Minibinder variants against a GatB/YqeY domain-containing protein

The target was a GatB/YqeY domain-containing protein from Alphaproteobacteria.

Target sequence: MRDVMRDRINAALRAAQDAGDKRRCATLRLVQTAVKDRESAARENGKDGINGDEVIDILQKMVRQRDESAADFENSGKLDLAEQERTEQAIIREFLPEQLNEDEVRSACEETVREIEAHGLRDIGRCMNELKSRYPGQMDFVQASCVMRDMLRNGNNDNAGSEPVSEVDGKSAN

Starting binder sequence: MRRKLSKAEMQERFIRLAKEFDGNLERVLREFEREVEVDPDELVAVKEFAEEDYPEYLEVFFRR

Structure prediction before any mutation:
């Protein structure tokens, strides 16, 4: 199933072009290129392309990158550049569902660990799959896995484990 | 050593360097080629992207 997300992004780019909003155009074109990169990589691995969850992963990575850049610019005293990073980030967030804040992410992770009765790091794959099912696209799952890993390590035992099939392309690979 | 990047990653990195060095193309190119495995065609493409989509972050060289 081709997701609606690509159509929304394409329509938004067209509207930004009509409005002469150059920053918005540049940001959305970069999103399009990132989606095409991921589609090409998927085809090299024998897949038909990518689905809507994978588009959301791309957007989340781009948001995270702009968080990091904004912090770097703030630490360097370049406040106007930090604000520009946040403007681009806000444009990208328009295509994501409402995001959980840090406290909400932590609470969601705790609830998930508790409900599936996870005992340690060997269960992180199950925990992450459940979290993604409950909160599709509502958090940065790379960051959430760090929170989850800390909970599983601090809570009980550190059974480094078996991680059977995990999310295949959830990392920041190409 | 140098990293092989996707097209979007090259674009993102190039623009980030342009912002860091105030669009000084000589410095941007030097740092970009130090970090990124790129051939001449790829370099032309990323420069064209920057000229089209991020002209306000490029200095004298791209303004001709």
């Amino acid at each position: 199933m081709r997701d609606v997300m690509r159509d929304r992004i394409n329509a938004a780019l067209r509207a930004a072009q009509d409005a002469g909003d150059k920053r918005r155009c540049a940001t959305l074109r970069l999103v399009q290129t990132a989606v095409k990169d991921r589609e090409s990589a998927a085809r090299e691995n024998g897949k038909d392309g990518i689905n809507g969850d994978e588009v959301i992963d791309i957007l989340q990575k781009m948001v995270r990158q702009r968080d990091e850049s904004a912090a770097d610019f703030e630490n360097s005293g370049k406040l106007d550049l930090a604000e520009q990073e946040r403007t681009e980030q806000a444009i990208i967030r328009e295509f994501l569902p409402e995001q959980l804040n840090e406290d909400e992410v932590r609470s969601a992770c705790e609830e998930t660990v508790r409900e599936i009765e996870a005992h340690g790091l060997r269960d992180i794959g199950r925990c992450m799959n459940e979290l993604k099912s409950r909160y599709p696209g509502q958090m940065d799952f790379v960051q959430a896995s760090c929170v989850m890993r800390d909970m599983l390590r601090n809570g009980n035992n550190d059974n480094a484990g078996s991680e059977p099939v995990s999310e295949v392309d959830g990392k920041s690979a190409n | 050593m140098r990293r092989k990047l996707s097209k979007a990653e090259m674009q993102e990195r190039f623009i980030r360097l342009a912002k860091e060095f105030d669009g000084n193309l000589e410095r941007v190119l030097r740092e970009f080629e130090r970090e990124v495995e790129v051939d001449p065609d790829e370099l032309v493409a990323v420069k064209e992207f920057a000229e089209e989509d991020y002209p306000e972050y490029l200095e004298v060289f791209f303004r001709r």

All structures and outcomes below were predicted by computation, and none was measured.

Mutant 1. In the presence of the binder replacements Ala8→Ser + Glu12→Tyr + Arg16→Lys, predicted binding appeared enhanced over the starting design. Ser8 added a side-chain hydrogen bond to target Asp37. Glu12 had touched target Leu30 and formed a salt bridge with Arg66, whereas Tyr12 lay against target Gln65 and Arg66 and hydrogen-bonded to Ser69 and Glu85. Lys16 kept the salt bridge to target Asp72 but lost a hydrogen bond to Ser69. The new hydroxyl groups plausibly suited these polar surroundings, though neither was tested alone. This mutant became the current lead.

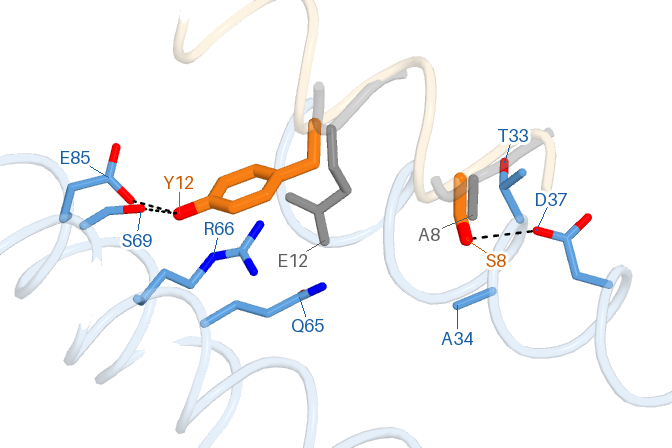
Ala8→Ser and Glu12→Tyr, with old side chains gray, new ones orange, and target residues including Asp37, Gln65, Arg66, Ser69 and Glu85 blue. These views use one predicted model apiece and draw its polar contacts as dashes; only those that persist from model to model count as bonds in the text.

Mutant 2. For the Glu9→Lys + Lys16→Leu + Lys19→Arg variant, predicted affinity fell far below that of the current lead. The original residues had formed salt bridges with target Lys61, Asp72 and Glu85, respectively. The mutant could not be placed reliably, so its contacts were unknown, but reversing one charge and removing another probably spoiled the electrostatic match.

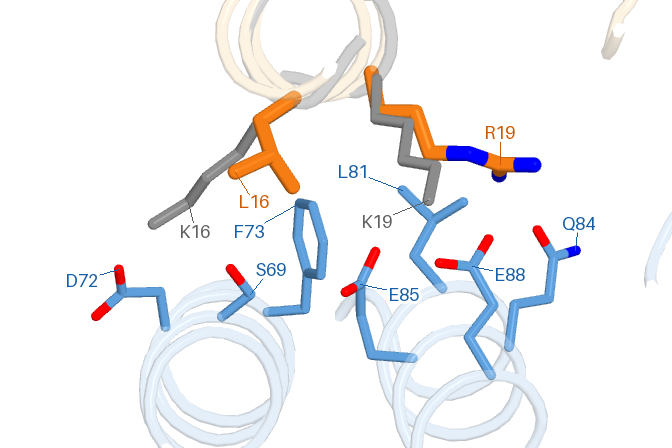
Lys19→Arg and Lys16→Leu, overlaid on the earlier design's pose, near target Ser69, Asp72, Phe73 and Glu85.

Mutant 3. Tyr12→Phe + Lys19→Glu + Tyr57→Phe was worth a look, because it severely impaired modelled binding. No dependable pose emerged. The phenylalanines lacked the hydroxyls that had linked Tyr12 to target Ser69 and Glu85, and Tyr57 to target Gln84. Glu19 would also have faced target Glu85, perhaps turning attraction into repulsion.

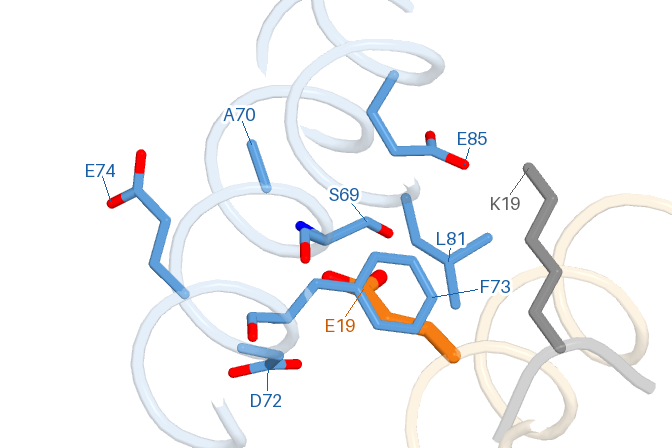
Lys19→Glu, overlaid on the earlier design's pose, near target Phe73, Leu81 and Glu85.

Mutant 4. With Lys7→Phe + Ile15→Val + Asp53→Asn, computed binding came out stronger than for the current lead. Phe7 kept the backbone hydrogen bond to target Asp37 but, in this model, not the contact with Thr33. Neither residue at position 15 touched the target consistently. Asn53 stayed against target Ala26 and exchanged the salt bridge and packing with Arg29 for a hydrogen bond. These contacts did not readily explain the gain. All three replacements were carried forward.

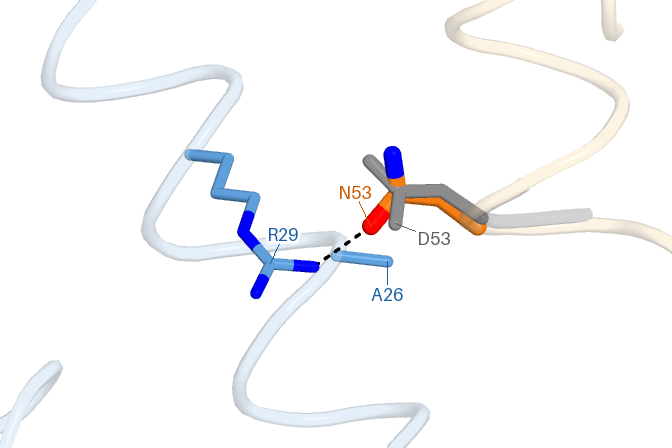
Asp53→Asn beside target Ala26 and Arg29.

Mutant 5. For the binder in complex with the target, Tyr12→Glu + Lys19→Tyr was predicted to be a strongly affinity-reducing change. The binder's placement was uncertain. Both original side chains had engaged target Glu85, so removing the lysine's positive charge while introducing an acid may have left that patch poorly matched.

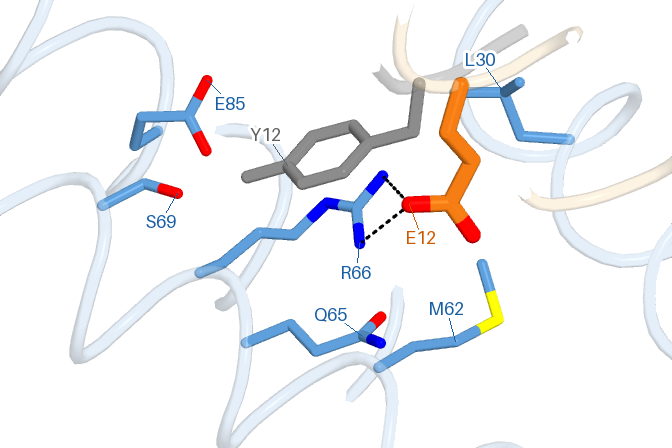
Tyr12→Glu among target Leu30, Gln65, Arg66, Ser69 and Glu85.

Mutant 6. Once Gln11→Lys + Glu20→Asp was made, the modelled interaction was badly undermined. Gln11 had rested on target Leu30 and Thr33, while Glu20 had touched target Phe73 and made a backbone hydrogen bond with Lys78. A charge beside the leucine or a shorter reach at position 20 might have been responsible, but there was no trustworthy pose to check.

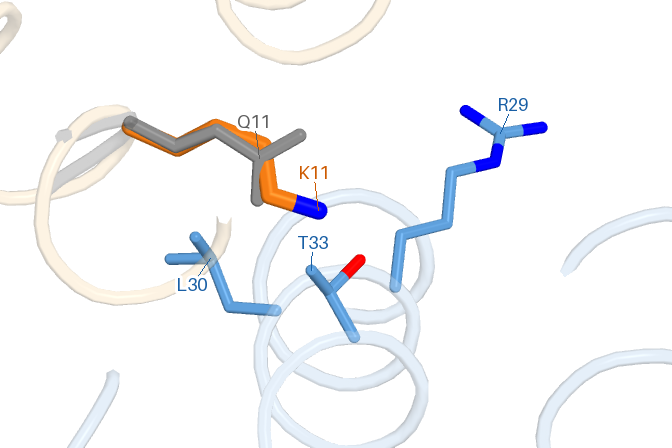
Gln11→Lys, overlaid on the earlier design's pose, near target Arg29, Leu30 and Thr33.

Mutant 7. In the presence of Tyr12→Glu + Asn53→Glu, predicted binding appeared greatly diminished. Glu12 paired with target Arg66, Glu53 with target Arg29, and binder Lys19 gained a salt bridge to target Glu88. These charge pairs apparently could not substitute for the tyrosine's packing and the hydrogen bonds of both original residues.

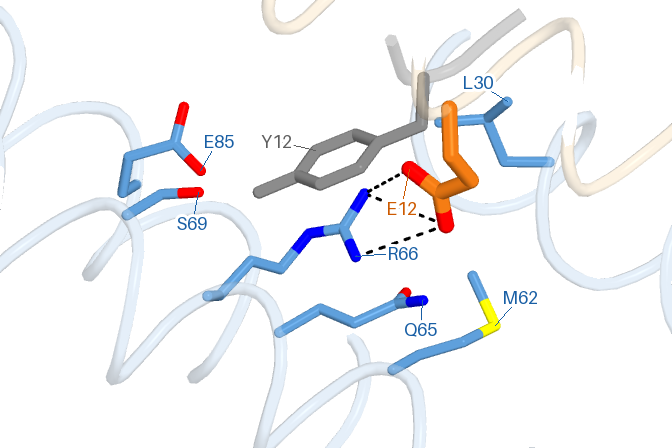
Tyr12→Glu with target Leu30, Met62, Gln65, Arg66, Ser69 and Glu85.

Mutant 8. For the Lys16→Arg + Asn53→Asp variant, computed affinity fell relative to the current lead. Both replacements restored starting residues. Arg16 kept the bridge to target Asp72 and added a hydrogen bond to Ser69 and contact with Phe73, while Asp53 regained its bridge to target Arg29. The richer contacts did not account for the decline.

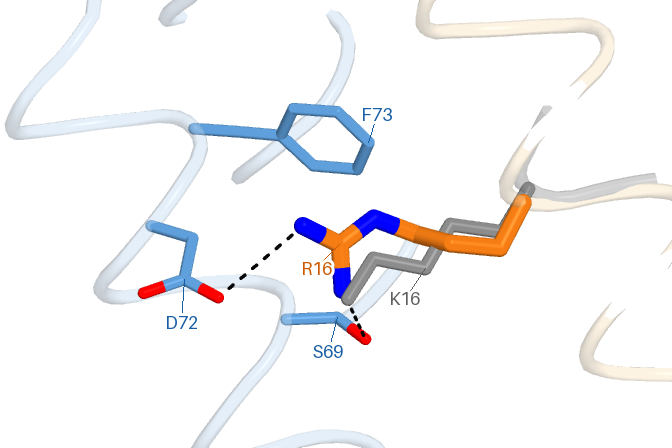
Lys16→Arg beside target Ser69, Asp72 and Phe73.

Mutant 9. Ser8→Lys + Lys19→Ser + Glu56→Asn merited a look, because it sharply impaired predicted binding. No bound arrangement was reliable. Ser8 had sat against target Thr33 and Ala34 and bonded to Asp37, a spot where lysine may have been too long. Removing the binder's charged partners for target Glu85 and Arg23 could also have contributed.

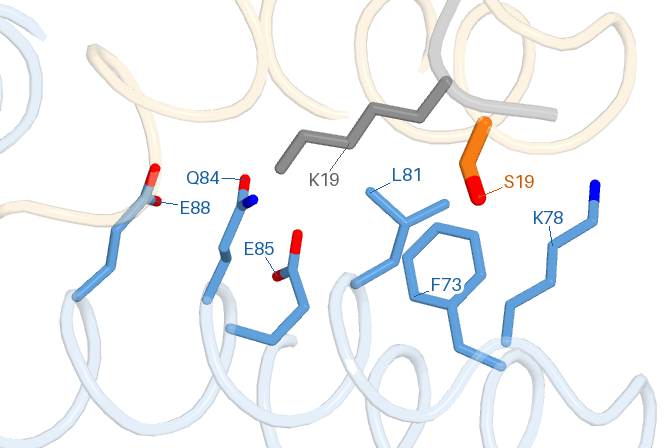
Lys19→Ser, overlaid on the earlier design's pose, near target Phe73, Leu81, Glu85 and Glu88.

Mutant 10. With Ser6→Pro + Gln11→Ile, modelled binding came out stronger than for the current lead. Pro6 still touched target Asp37, without serine's hydrogen bond, and Ile11 kept contact with target Leu30 but not Thr33. Elsewhere, binder Tyr12 gained contact with target Leu30 and binder Phe49 with target Arg29, while binder Tyr54 lost a hydrogen bond to target Glu88. Isoleucine plausibly gave the leucine a better hydrophobic partner, and proline may have stiffened the loop before the first helix. This mutant became the current lead.

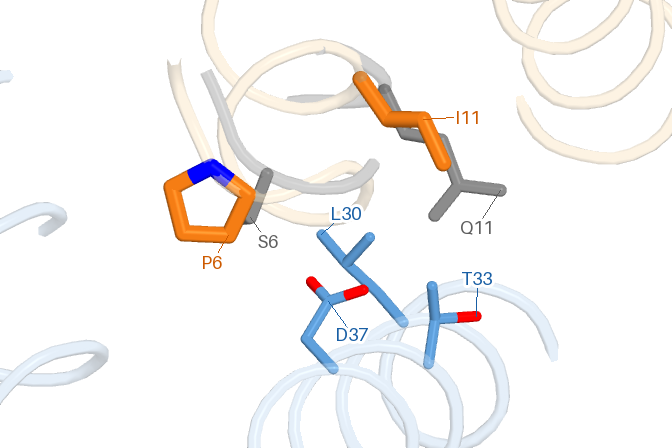
Gln11→Ile and Ser6→Pro with target Leu30, Thr33 and Asp37.

Mutant 11. In the modelled complex, Pro6→Ile + Phe49→Met + Tyr57→Phe was a strongly affinity-reducing change. Ile6 still touched target Asp37. In the third helix, Phe49 had covered target Arg29 and Leu30, but Met49 only grazed Thr33. Phe57 lost contact with target Leu81, and binder Lys16 and Asn53 lost hydrogen bonds. Poorer aromatic packing was a likely contributor.

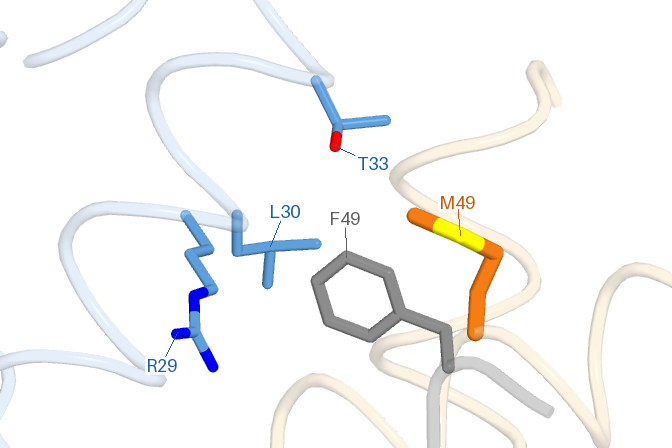
Phe49→Met beside target Arg29, Leu30 and Thr33.

Mutant 12. Once Ser8→Tyr + Ile11→Phe + Tyr54→Leu was made, the predicted interaction was severely undermined. Tyr8 hydrogen-bonded to target Arg38 instead of Asp37, Phe11 stayed on target Leu30, and Leu54 lost contact with target Ala26. The binder shifted, gaining contacts elsewhere but lifting its Pro6 and Phe7 off target Asp37 and Thr33. The start of the first helix may have lacked room for the larger rings.

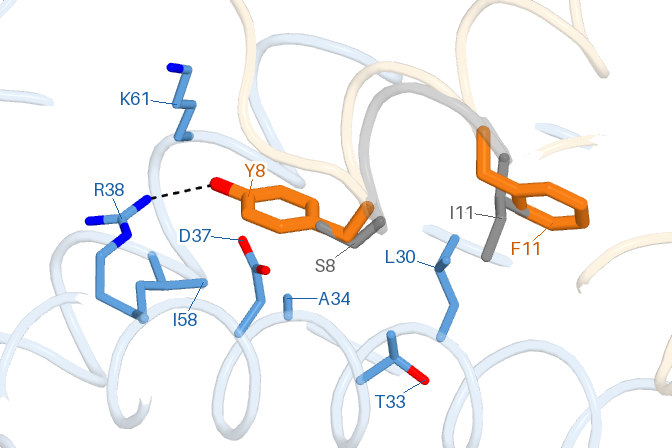
Ser8→Tyr and Ile11→Phe with target Leu30, Thr33, Ala34, Asp37 and Arg38.

Mutant 13. In the presence of Tyr12→Glu + Lys16→Arg + Asn53→Asp, computed binding appeared diminished. These starting residues formed salt bridges with target Arg66, Asp72 and Arg29, respectively. Glu12 still touched target Leu30 but lacked the tyrosine's hydrogen bonds to Ser69 and Glu85. As in mutant 7, extra charge pairs seemed a poor exchange, although this decline was smaller.

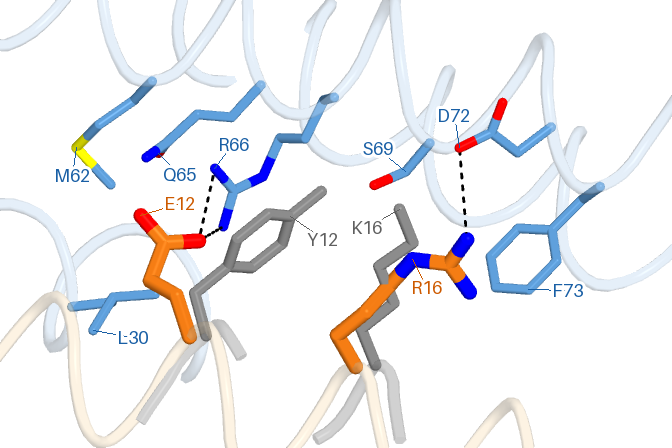
Tyr12→Glu and Lys16→Arg with target Leu30, Arg66, Ser69, Asp72 and Phe73.

Mutant 14. For the Phe7→Ile + Glu9→Trp + Tyr12→Met variant, predicted affinity fell below that of the current lead. Ile7 lost contact with target Thr33, and Trp9 traded the salt bridge to target Lys61 for packing against Gln65. Met12 reached target Leu30 and Met62 but made no hydrogen bonds. The new packing probably did not repay the lost polar interactions.

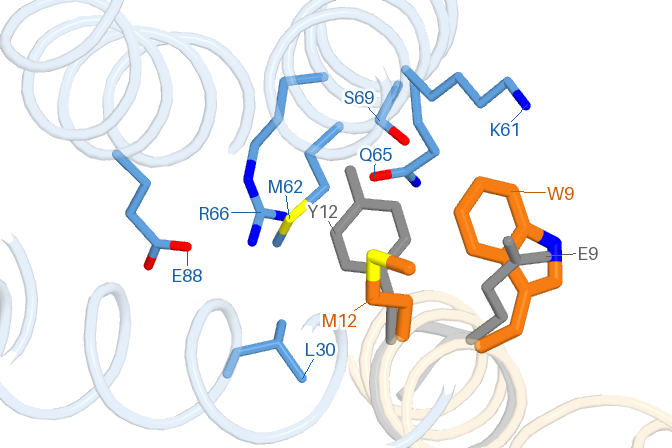
Tyr12→Met and Glu9→Trp with target Leu30, Lys61, Met62 and Gln65.

Mutant 15. Tyr12→Leu + Asn53→Asp was worth noting, because it impaired modelled binding. Of the tyrosine's partners, Leu12 retained only target Gln65, and binder Lys16 lost its hydrogen bond to target Ser69. Asp53 again paired with target Arg29. Leucine seemed too short and nonpolar to stand in for tyrosine, though the aspartate may have shared responsibility.

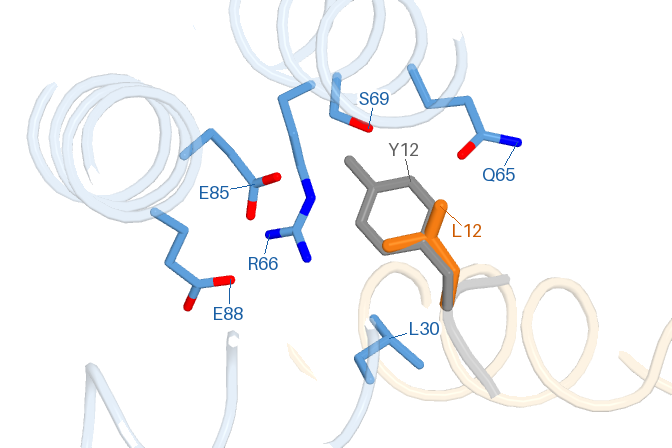
Tyr12→Leu among target Leu30, Gln65, Arg66, Ser69 and Glu85.

Mutant 16. With Asn53→Ile + Tyr54→Phe + Tyr57→Gln, predicted binding came out weaker than for the current lead. Ile53 touched target Arg29 without a hydrogen bond, Phe54 stayed on target Ala26, and Gln57 left target Leu81 to brush Arg23 and Gln84. Binder Phe49 also came off target Arg29 and Leu30. These losses apparently outweighed new salt bridges from binder Glu52 and Glu56 to target Arg29 and Lys22.

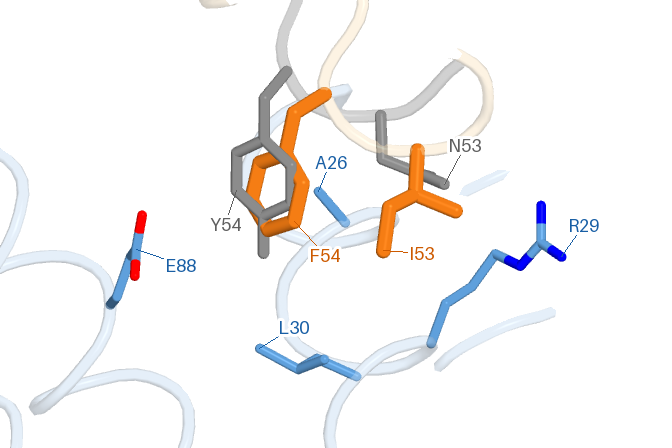
Asn53→Ile and Tyr54→Phe with target Ala26, Arg29, Leu30 and Glu88.

The best design overall was mutant 10, predicted to bind far better than the starting design. It carried Ser6→Pro + Lys7→Phe + Ala8→Ser + Gln11→Ile + Glu12→Tyr + Ile15→Val + Arg16→Lys + Asp53→Asn.

Final binder sequence: MRRKLPFSEMIYRFVKLAKEFDGNLERVLREFEREVEVDPDELVAVKEFAEENYPEYLEVFFRR

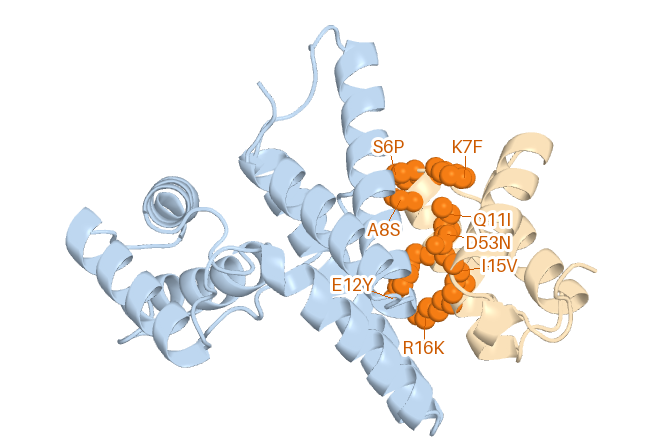
The whole final complex, with the target pale blue, the binder pale orange, and side chains that differ from the start as orange spheres.

Because replacements always came in groups, preferences at single positions remained inferences. Along the binder's first helix, the predictions favored a small hydrogen-bonding Ser8 at target Asp37, preceded by Pro6 and Phe7, and an aliphatic Ile11 on target Leu30. They favored Tyr12, whose ring met target Leu30, Gln65 and Arg66 while its hydroxyl reached Ser69 and Glu85. They also favored keeping the charges of Glu9, Lys16 and Lys19 opposite target Lys61, Asp72 and Glu85, with Glu20 against target Phe73. In the third helix and following loop, they favored aromatic Phe49 on target Arg29 and Leu30, neutral Asn53 at target Arg29, tyrosines 54 and 57 on target Ala26 and Leu81, and acidic Glu56 at target Arg23.

The predictions disfavored combinations that put bulk at binder position 8, lysine or phenylalanine at 11, or an acid at 53, and every one that replaced Tyr12, Lys19 or Tyr57. Overall, they favored keeping the charge pairs named above and building packing and neutral hydrogen bonds around target Leu30, rather than adding salt bridges to target Arg29 and Arg66.